# Exploring the interface of a flavodoxin minibinder

The target is flavodoxin: MYKKVLIICRSVHHNNTLSIAKAIGEELNAEIIKPSEFNNKTISDYDLIGFGSGIYNGKHHQSILNLIDELKAQNHKHTFIFSTSTIPVEAMHKNLKKSLIAKEFQIVGEYYCKGFMNYSFTKHLGGFNKGRPNDKDLEKARDFAKKLMNNNM

The starting binder has 91 residues: GVTKDEFKALLKKYTDRFDDDQIEELFTIGDPNAKKFTAAQAKYLRQFFPGFLNFQFGPNPENGDVAKEKKKLAAQLDAFMKELEAILAAQ

Folding the sequences together gives this model.
């Protein structure tokens, strides 16, 4: 069982990723912060750190990647990854996974979720993935969190 | 035009990346009350797919696996659009 859990979440549009972070965080009793709020001096206090953002240009938001690049080696500290995107594609987590592995994290889970997008290319739809994340998506996020706890009890 | 069931079956022939809810949203592009999919709506899909692909994957993905997935999906969607447009033109 994890004693102290942190979730670092960058949510830019519609709070899609933040709603997933909150659902996971409630199950894990996690502290949730933005990348800009991260204090590197306290990283050793947490035995599990989650990283999440929307997917832009095939990867997580750059603020998440930049934060990780500045860390010292974490000696197999447990981490998990989550994202929201128009369509989940496994390859889109690869850049973040490489960065975390390079910093000696142990990745213990990944969660992919669809999220509502409303940009110029969706103008004739009025957005795409309307109502996502929905209650079923949030319940799957909670189930993901429960699996993290059970697999490490 | 093309019925909702025909539209779903056609898109699923080329890719499994969209779930049924997403396919139903795409069916209503440009016409939220569509009963049949039309050539006018196909023009909107031709605008939507490139924007979606560039937003989701990036215009020039640096990661080779991301680039491979984008190329695969782009080819699948192009093939879908060509067959859809041919069906619509025949009506």
């Amino acid at each position: 069982m994890y004693k102290k859990v942190l979730i670092i979440c960058r949510s830019v549009h519609h709070n899609n990723t933040l709603s997933i972070a909150k659902a996971i965080g409630e199950e894990l009793n996690a502290e949730i912060i933005k990348p800009s709020e991260f204090n590197n001096k306290t990283i050793s206090d947490y035995d599990l750190i989650g990283f999440g953002s929307g997917i832009y240009n095939g990867k997580h938001h750059q603020s998440i990647l930049n934060l990780i690049d500045e860390l010292k080696a974490q000696n197999h500290k447990h981490t998990f990854i989550f994202s929201t995107s128009t369509i989940p594609v496994e390859a889109m987590h690869k850049n973040l996974k490489k960065s975390l592995i390079a910093k000696e994290f142990q990745i213990v889970g990944e969660y992919y979720c669809k999220g509502f997008m409303n940009y110029s290319f969706t103008k004739h739809l009025g957005g795409f993935n309307k109502g996502r994340p929905n209650d079923k998506d949030l319940e799957k996020a909670r189930d993901f969190a429960k699996k993290l706890m059970n697999n490490n009890m | 035009g093309v019925t909702k069931d025909e539209f779903k079956a056609l898109l699923k022939k080329y890719t499994d990346r969209f779930d049924d809810d997403q396919i139903e949203e795409l069916f209503t592009i440009g016409d939220p009350n569509a009963k049949k999919f039309t050539a006018a709506q196909a023009k909107y899909l031709r605008q939507f797919f490139p924007g979606f692909l560039n937003f989701q994957f990036g215009p020039n993905p640096e990661n080779g696996d991301v680039a491979k997935e984008k190329k695969k999906l782009a080819a699948q969607l192009d093939a879908f659009m060509k067959e859809l447009e041919a069906i619509l033109a025949a009506q």

The site consists mostly of target loops. One stretch presents T86, I87 and V89, with M92 on the adjoining helix. Another offers the hydrophobic side chains of M117, Y119, F121, L125 and F128, and the target's K114, K130 and R132 add positive charge. The binder meets this surface with F48, F52, F55 and F57 from helix 3, plus polar residues in and around helix 2. All structures and binding outcomes here are predicted, not measured.

1. Binder F48, in helix 3, rests against target F121, T122, L125 and F128. Does F48→Q raise predicted binding? Result: It doesn't; it lowers it sharply. The glutamine only grazes target F121. Binder I29 and G30 also lose their contacts with target H124, and binder E25 loses its salt bridge to target K130. A flexible polar side chain is probably a poor replacement for a ring that covers this hydrophobic patch.

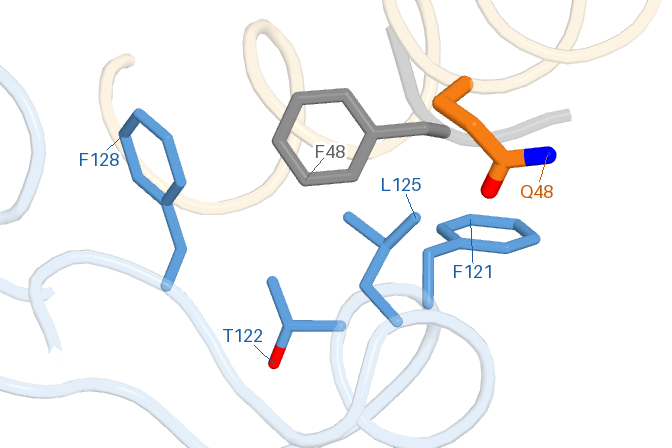
F48→Q, with the old side chain in gray, the new one in orange, and target F121, T122, L125 and F128 in blue. Each close-up shows one of several predicted models, with close polar atoms joined by dashes; the text counts only contacts that most of the models share.

2. Binder Q22, in helix 2, hydrogen-bonds to target K114, N129 and the T86 backbone. Binder Q56, in helix 3, hydrogen-bonds to target G58, T86 and I87 and touches M92. Will Q22→F with Q56→N let the binder engage the target more strongly? Result: No, far less strongly, according to the prediction. F22 lies against target I87 and F128 without the old hydrogen bonds, while N56 retains only the target's I87 backbone and M92. Binder D19 also loses its salt bridge to target R132. A disrupted polar network is the likely cause, though neither substitution can be blamed alone.

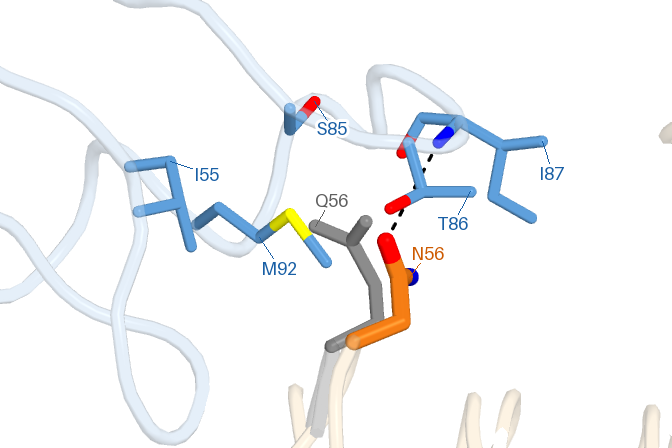
Q56→N beside target I55, S85, T86, I87 and M92.

3. Binder Y44, in helix 3, leans on target H124. Would the Y44→L variant outcompete the best design so far, still the starting sequence? Result: Plausibly not; they look evenly matched in the model. Leucine reaches the same histidine, which suggests that this contact needs neither an aromatic ring nor a hydroxyl. The tyrosine stays.

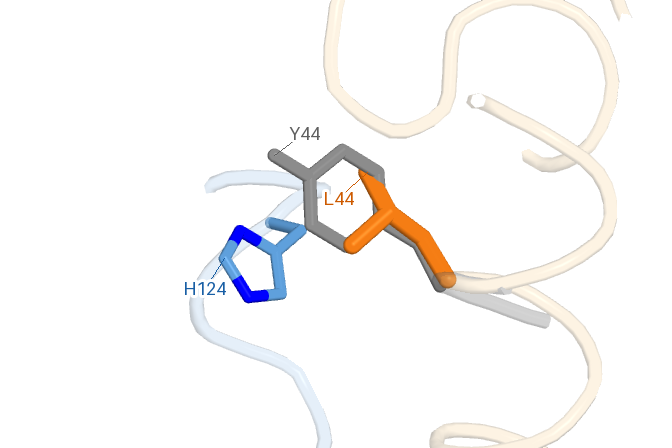
Y44→L next to target H124.

4. Binder E25, in helix 2, lies along target F128, N129 and K130, hydrogen-bonding to the N129 and K130 backbone and pairing with the lysine's charge. Binder N54, in helix 3, only brushes target N57. How does E25→R with N54→K compare with the best design so far? Result: It probably underperforms it by a wide margin. R25 shifts to target L125 and F128, giving up the glutamate's hydrogen bonds, while K54 remains at the fringe. Arginine cannot accept hydrogen bonds as a carboxylate does, and both substitutions add positive charge toward a site with basic residues. Either effect could contribute.

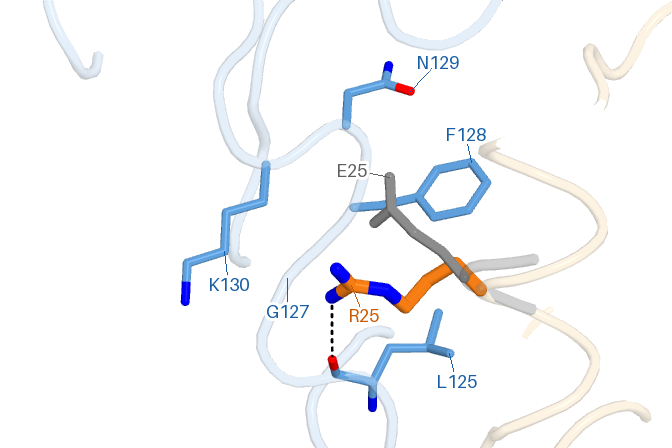
E25→R with target L125, G127, F128, N129 and K130.

5. The substitution F48→Y adds a hydroxyl to the binder ring that sits among target F121, T122, L125 and F128. Does this variant hold on to the target more tightly? Result: Seemingly not; its predicted grip loosens. Tyrosine still meets target F121, T122 and L125 but no longer F128. The ring appears to preserve much of the fit, while the hydroxyl may be awkward to accommodate in such a nonpolar spot.

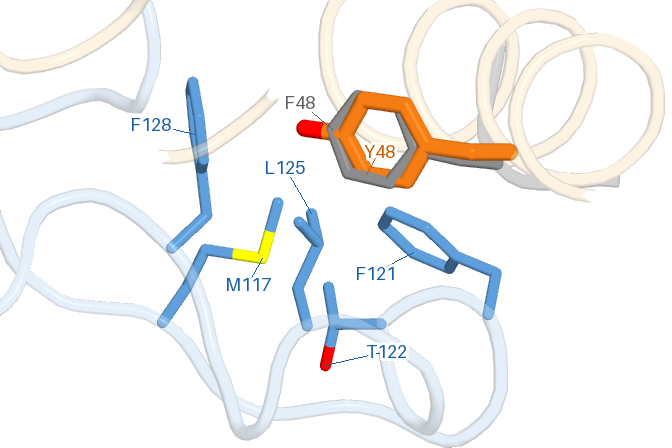
F48→Y among target M117, F121, T122, L125 and F128.

6. Binder R17, in a loop, touches target I87 and hydrogen-bonds to the backbone of target P88. Would R17→Q make the binder better? Result: Probably not; it looks unchanged. Glutamine keeps the I87 contact but drops the hydrogen bond, and binder Q56 loses one to target T86. Those bonds, and the arginine's charge, seem to matter little here. The substitution is not kept.

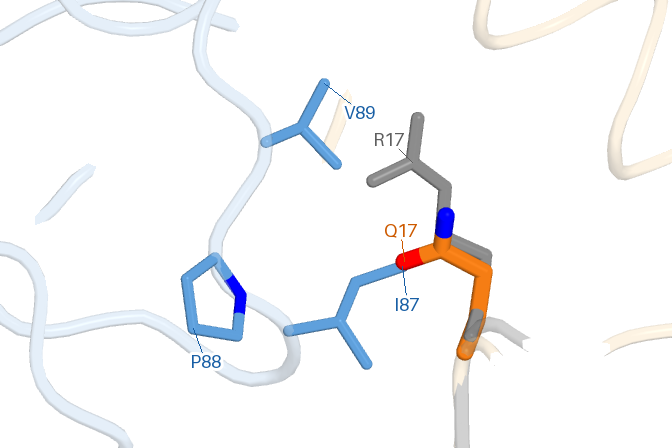
R17→Q near target I87, P88 and V89.

7. The substitution F48→D puts a short, charged side chain where the binder's ring meets target F121, T122, L125 and F128. Does it raise predicted binding? Result: It doesn't; it lowers it. Aspartate finds other partners, hydrogen-bonding to target H124 and to the backbone from K123 to L125, but leaves F121 and F128. These bonds may explain why it costs less than glutamine, yet they apparently cannot replace phenylalanine's hydrophobic coverage.

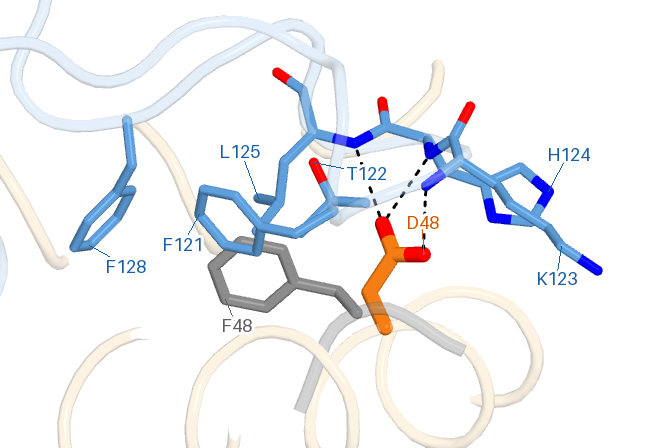
F48→D with target F121, T122, K123, H124, L125 and F128.

8. Binder Q56 hydrogen-bonds to target G58, T86 and I87 and rests against I87 and M92. Will Q56→D let the binder engage the target more strongly? Result: Yes, more strongly in the prediction, and this becomes the best design so far. Aspartate keeps the bonds to target G58 and T86 and settles against T86, letting go of I87 and M92. A compact carboxylate may suit the threonine's hydroxyl and backbone better than a longer amide does. The salt bridge from binder E25 to target K130 also disappears, so it seems dispensable.

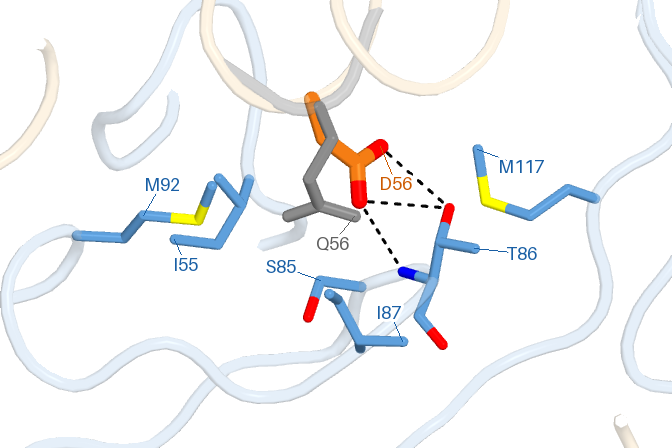
Q56→D beside target I55, S85, T86, I87, M92 and M117.

9. Binder P59, in the loop after helix 3, makes only glancing contact with target N57. Would adding P59→K let the variant outcompete the best design so far, which now carries D56? Result: Plausibly not; the two are predicted to be evenly matched. Lysine finds no lasting partner on the target, and there was probably little contact to lose. Proline stays.

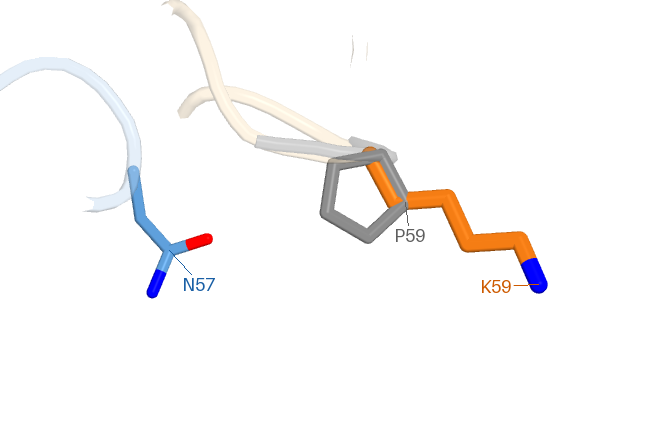
P59→K near target N57.

10. Binder L11, in helix 1, and Q76, in helix 4, have no consistent contact with the target. How does L11→M with Q76→E compare with the best design so far? Result: It probably matches it. Neither new side chain engages the target, and both are modest changes that helices generally tolerate. The pair is not adopted.

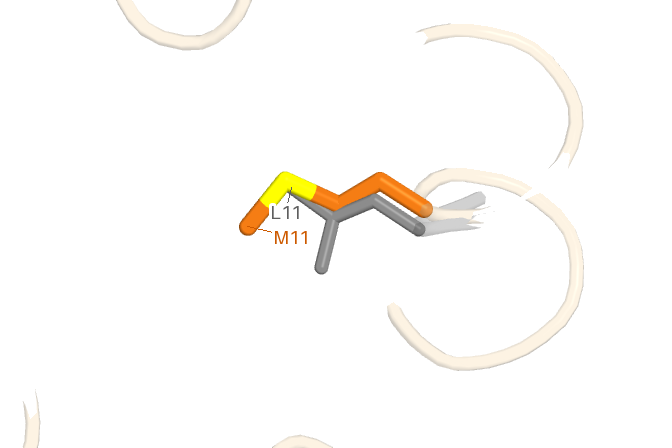
L11→M, with no target residue close enough to be drawn.

11. The next design combines L11→M with P50→K, in helix 3. Neither original binder residue is in regular touch with the target. Does this variant hold on more tightly? Result: Seemingly yes; predicted binding improves, and both substitutions join D56 in the best design so far. M11 and K50 form no stable target contacts either, so the contacts don't explain the gain. Replacing a proline might steady the helix that carries the interface phenylalanines, but P50→K is not tested alone, and the credit belongs to the pair.

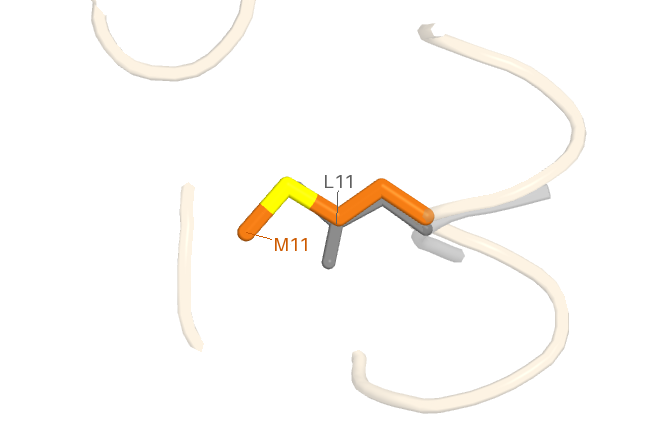
The L11→M substitution, with no target residue near enough to show.

12. Binder E25 holds the backbone of target N129 and K130, while binder F57, in helix 3, covers target V89 and M92. Would E25→L with F57→I make the binder better? Result: Probably not; it looks much worse. The prediction cannot place this binder reliably on the target, so there are no new contacts to read. Leucine's side chain cannot form glutamate's hydrogen bonds, and isoleucine offers less surface than phenylalanine. Either loss, or both, could be responsible.

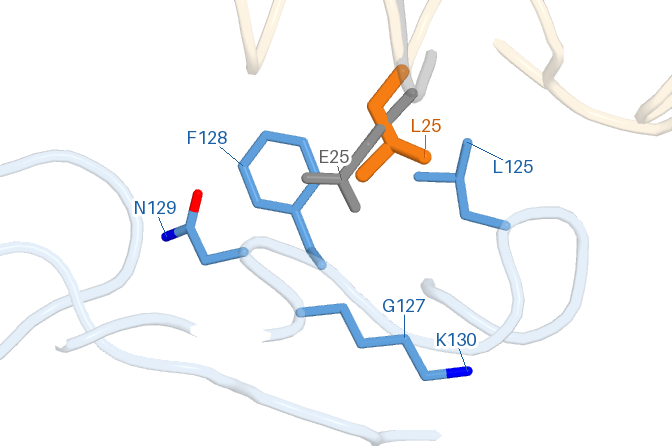
E25→L with target L125, G127, F128, N129 and K130.

13. Binder G51, in helix 3, just skims target F121. Does G51→N raise predicted binding? Result: It doesn't; it lowers it. Asparagine makes fuller contact with F121, but binder F52 loses that ring and binder F48 loses target T122. The new side chain probably crowds its aromatic neighbours. The salt bridge between binder E25 and target K130 returns without rescuing the design.

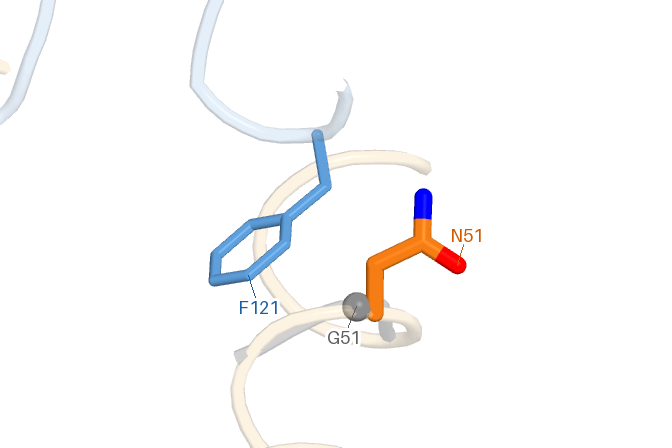
G51→N next to target F121.

14. Binder F55, in helix 3, nestles among target Y56, M117, Y119 and F121, with a backbone hydrogen bond to target N57. Will F55→Y let the binder engage the target more strongly? Result: No, it is predicted to engage less strongly. Tyrosine keeps all those contacts and adds a hydrogen bond to target Y119, so the contacts alone don't explain the drop. Stripping water from the hydroxyl may cost more than the new bond repays.

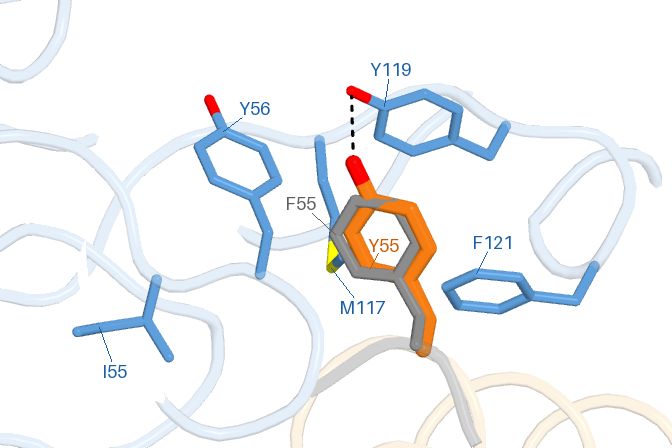
F55→Y among target I55, Y56, M117, Y119 and F121.

15. In the binder loops flanking helix 2, D19 forms salt bridges with target K114 and R132, and I29 lies against target H124 and L125. Would a variant with D19→Y and I29→L outcompete the best design so far? Result: No, plausibly it would lose, and by a large predicted margin. L29 keeps the same partners, but Y19 merely rests against K114. Binder Q22 loses its hydrogen bond to that lysine, which now pairs with binder D21. The disturbed charge network is the more obvious suspect, although the two substitutions are not tested separately.

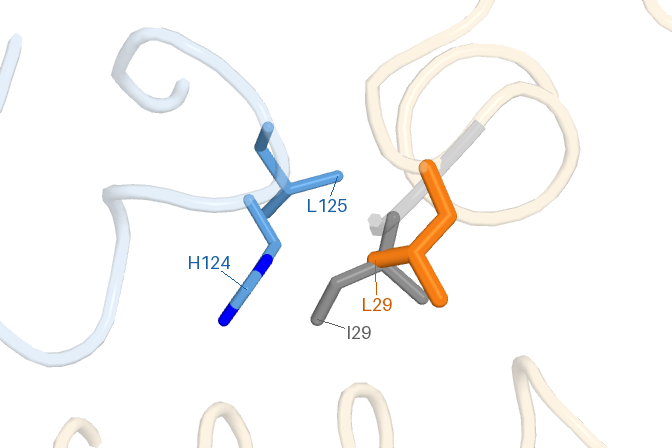
I29→L beside target H124 and L125.

The best design overall carries L11→M, P50→K and Q56→D: GVTKDEFKALMKKYTDRFDDDQIEELFTIGDPNAKKFTAAQAKYLRQFFKGFLNFDFGPNPENGDVAKEKKKLAAQLDAFMKELEAILAAQ

It is predicted to bind far better than the starting design, and its interface is modelled with confidence.

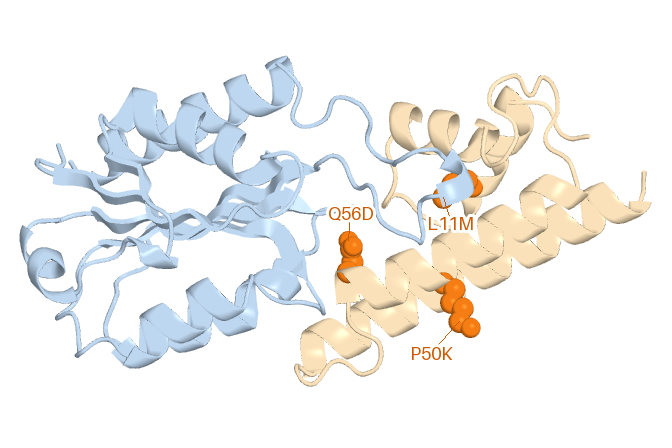
The final complex, with the target in pale blue, the binder in pale orange, and the side chains changed by L11→M, P50→K and Q56→D as orange spheres.

For this target, the predictions favor a hydrophobic face on binder helix 3, formed by F48, F52, F55 and F57. Phenylalanine beats every alternative tried at 48 and 55, even tyrosine, and glycine at 51 seems to leave the rings room. The case for F52 and F57 rests mainly on their contacts. Methionine at 11 and lysine at 50 help as a pair, apparently indirectly, while positions 17, 44 and 59 tolerate the substitutions tried.

Around that face, the predictions favor well-placed acidic and polar side chains, most clearly binder D56 against target T86. Paired substitutions also suggest keeping binder D19 by target K114 and R132, binder Q22 by target K114 and N129, and binder E25 at the backbone of target N129 and K130. They argue against swapping these for hydrophobic or positive residues. The predictions also disfavor adding polar groups to the aromatic face, even when those groups make new hydrogen bonds.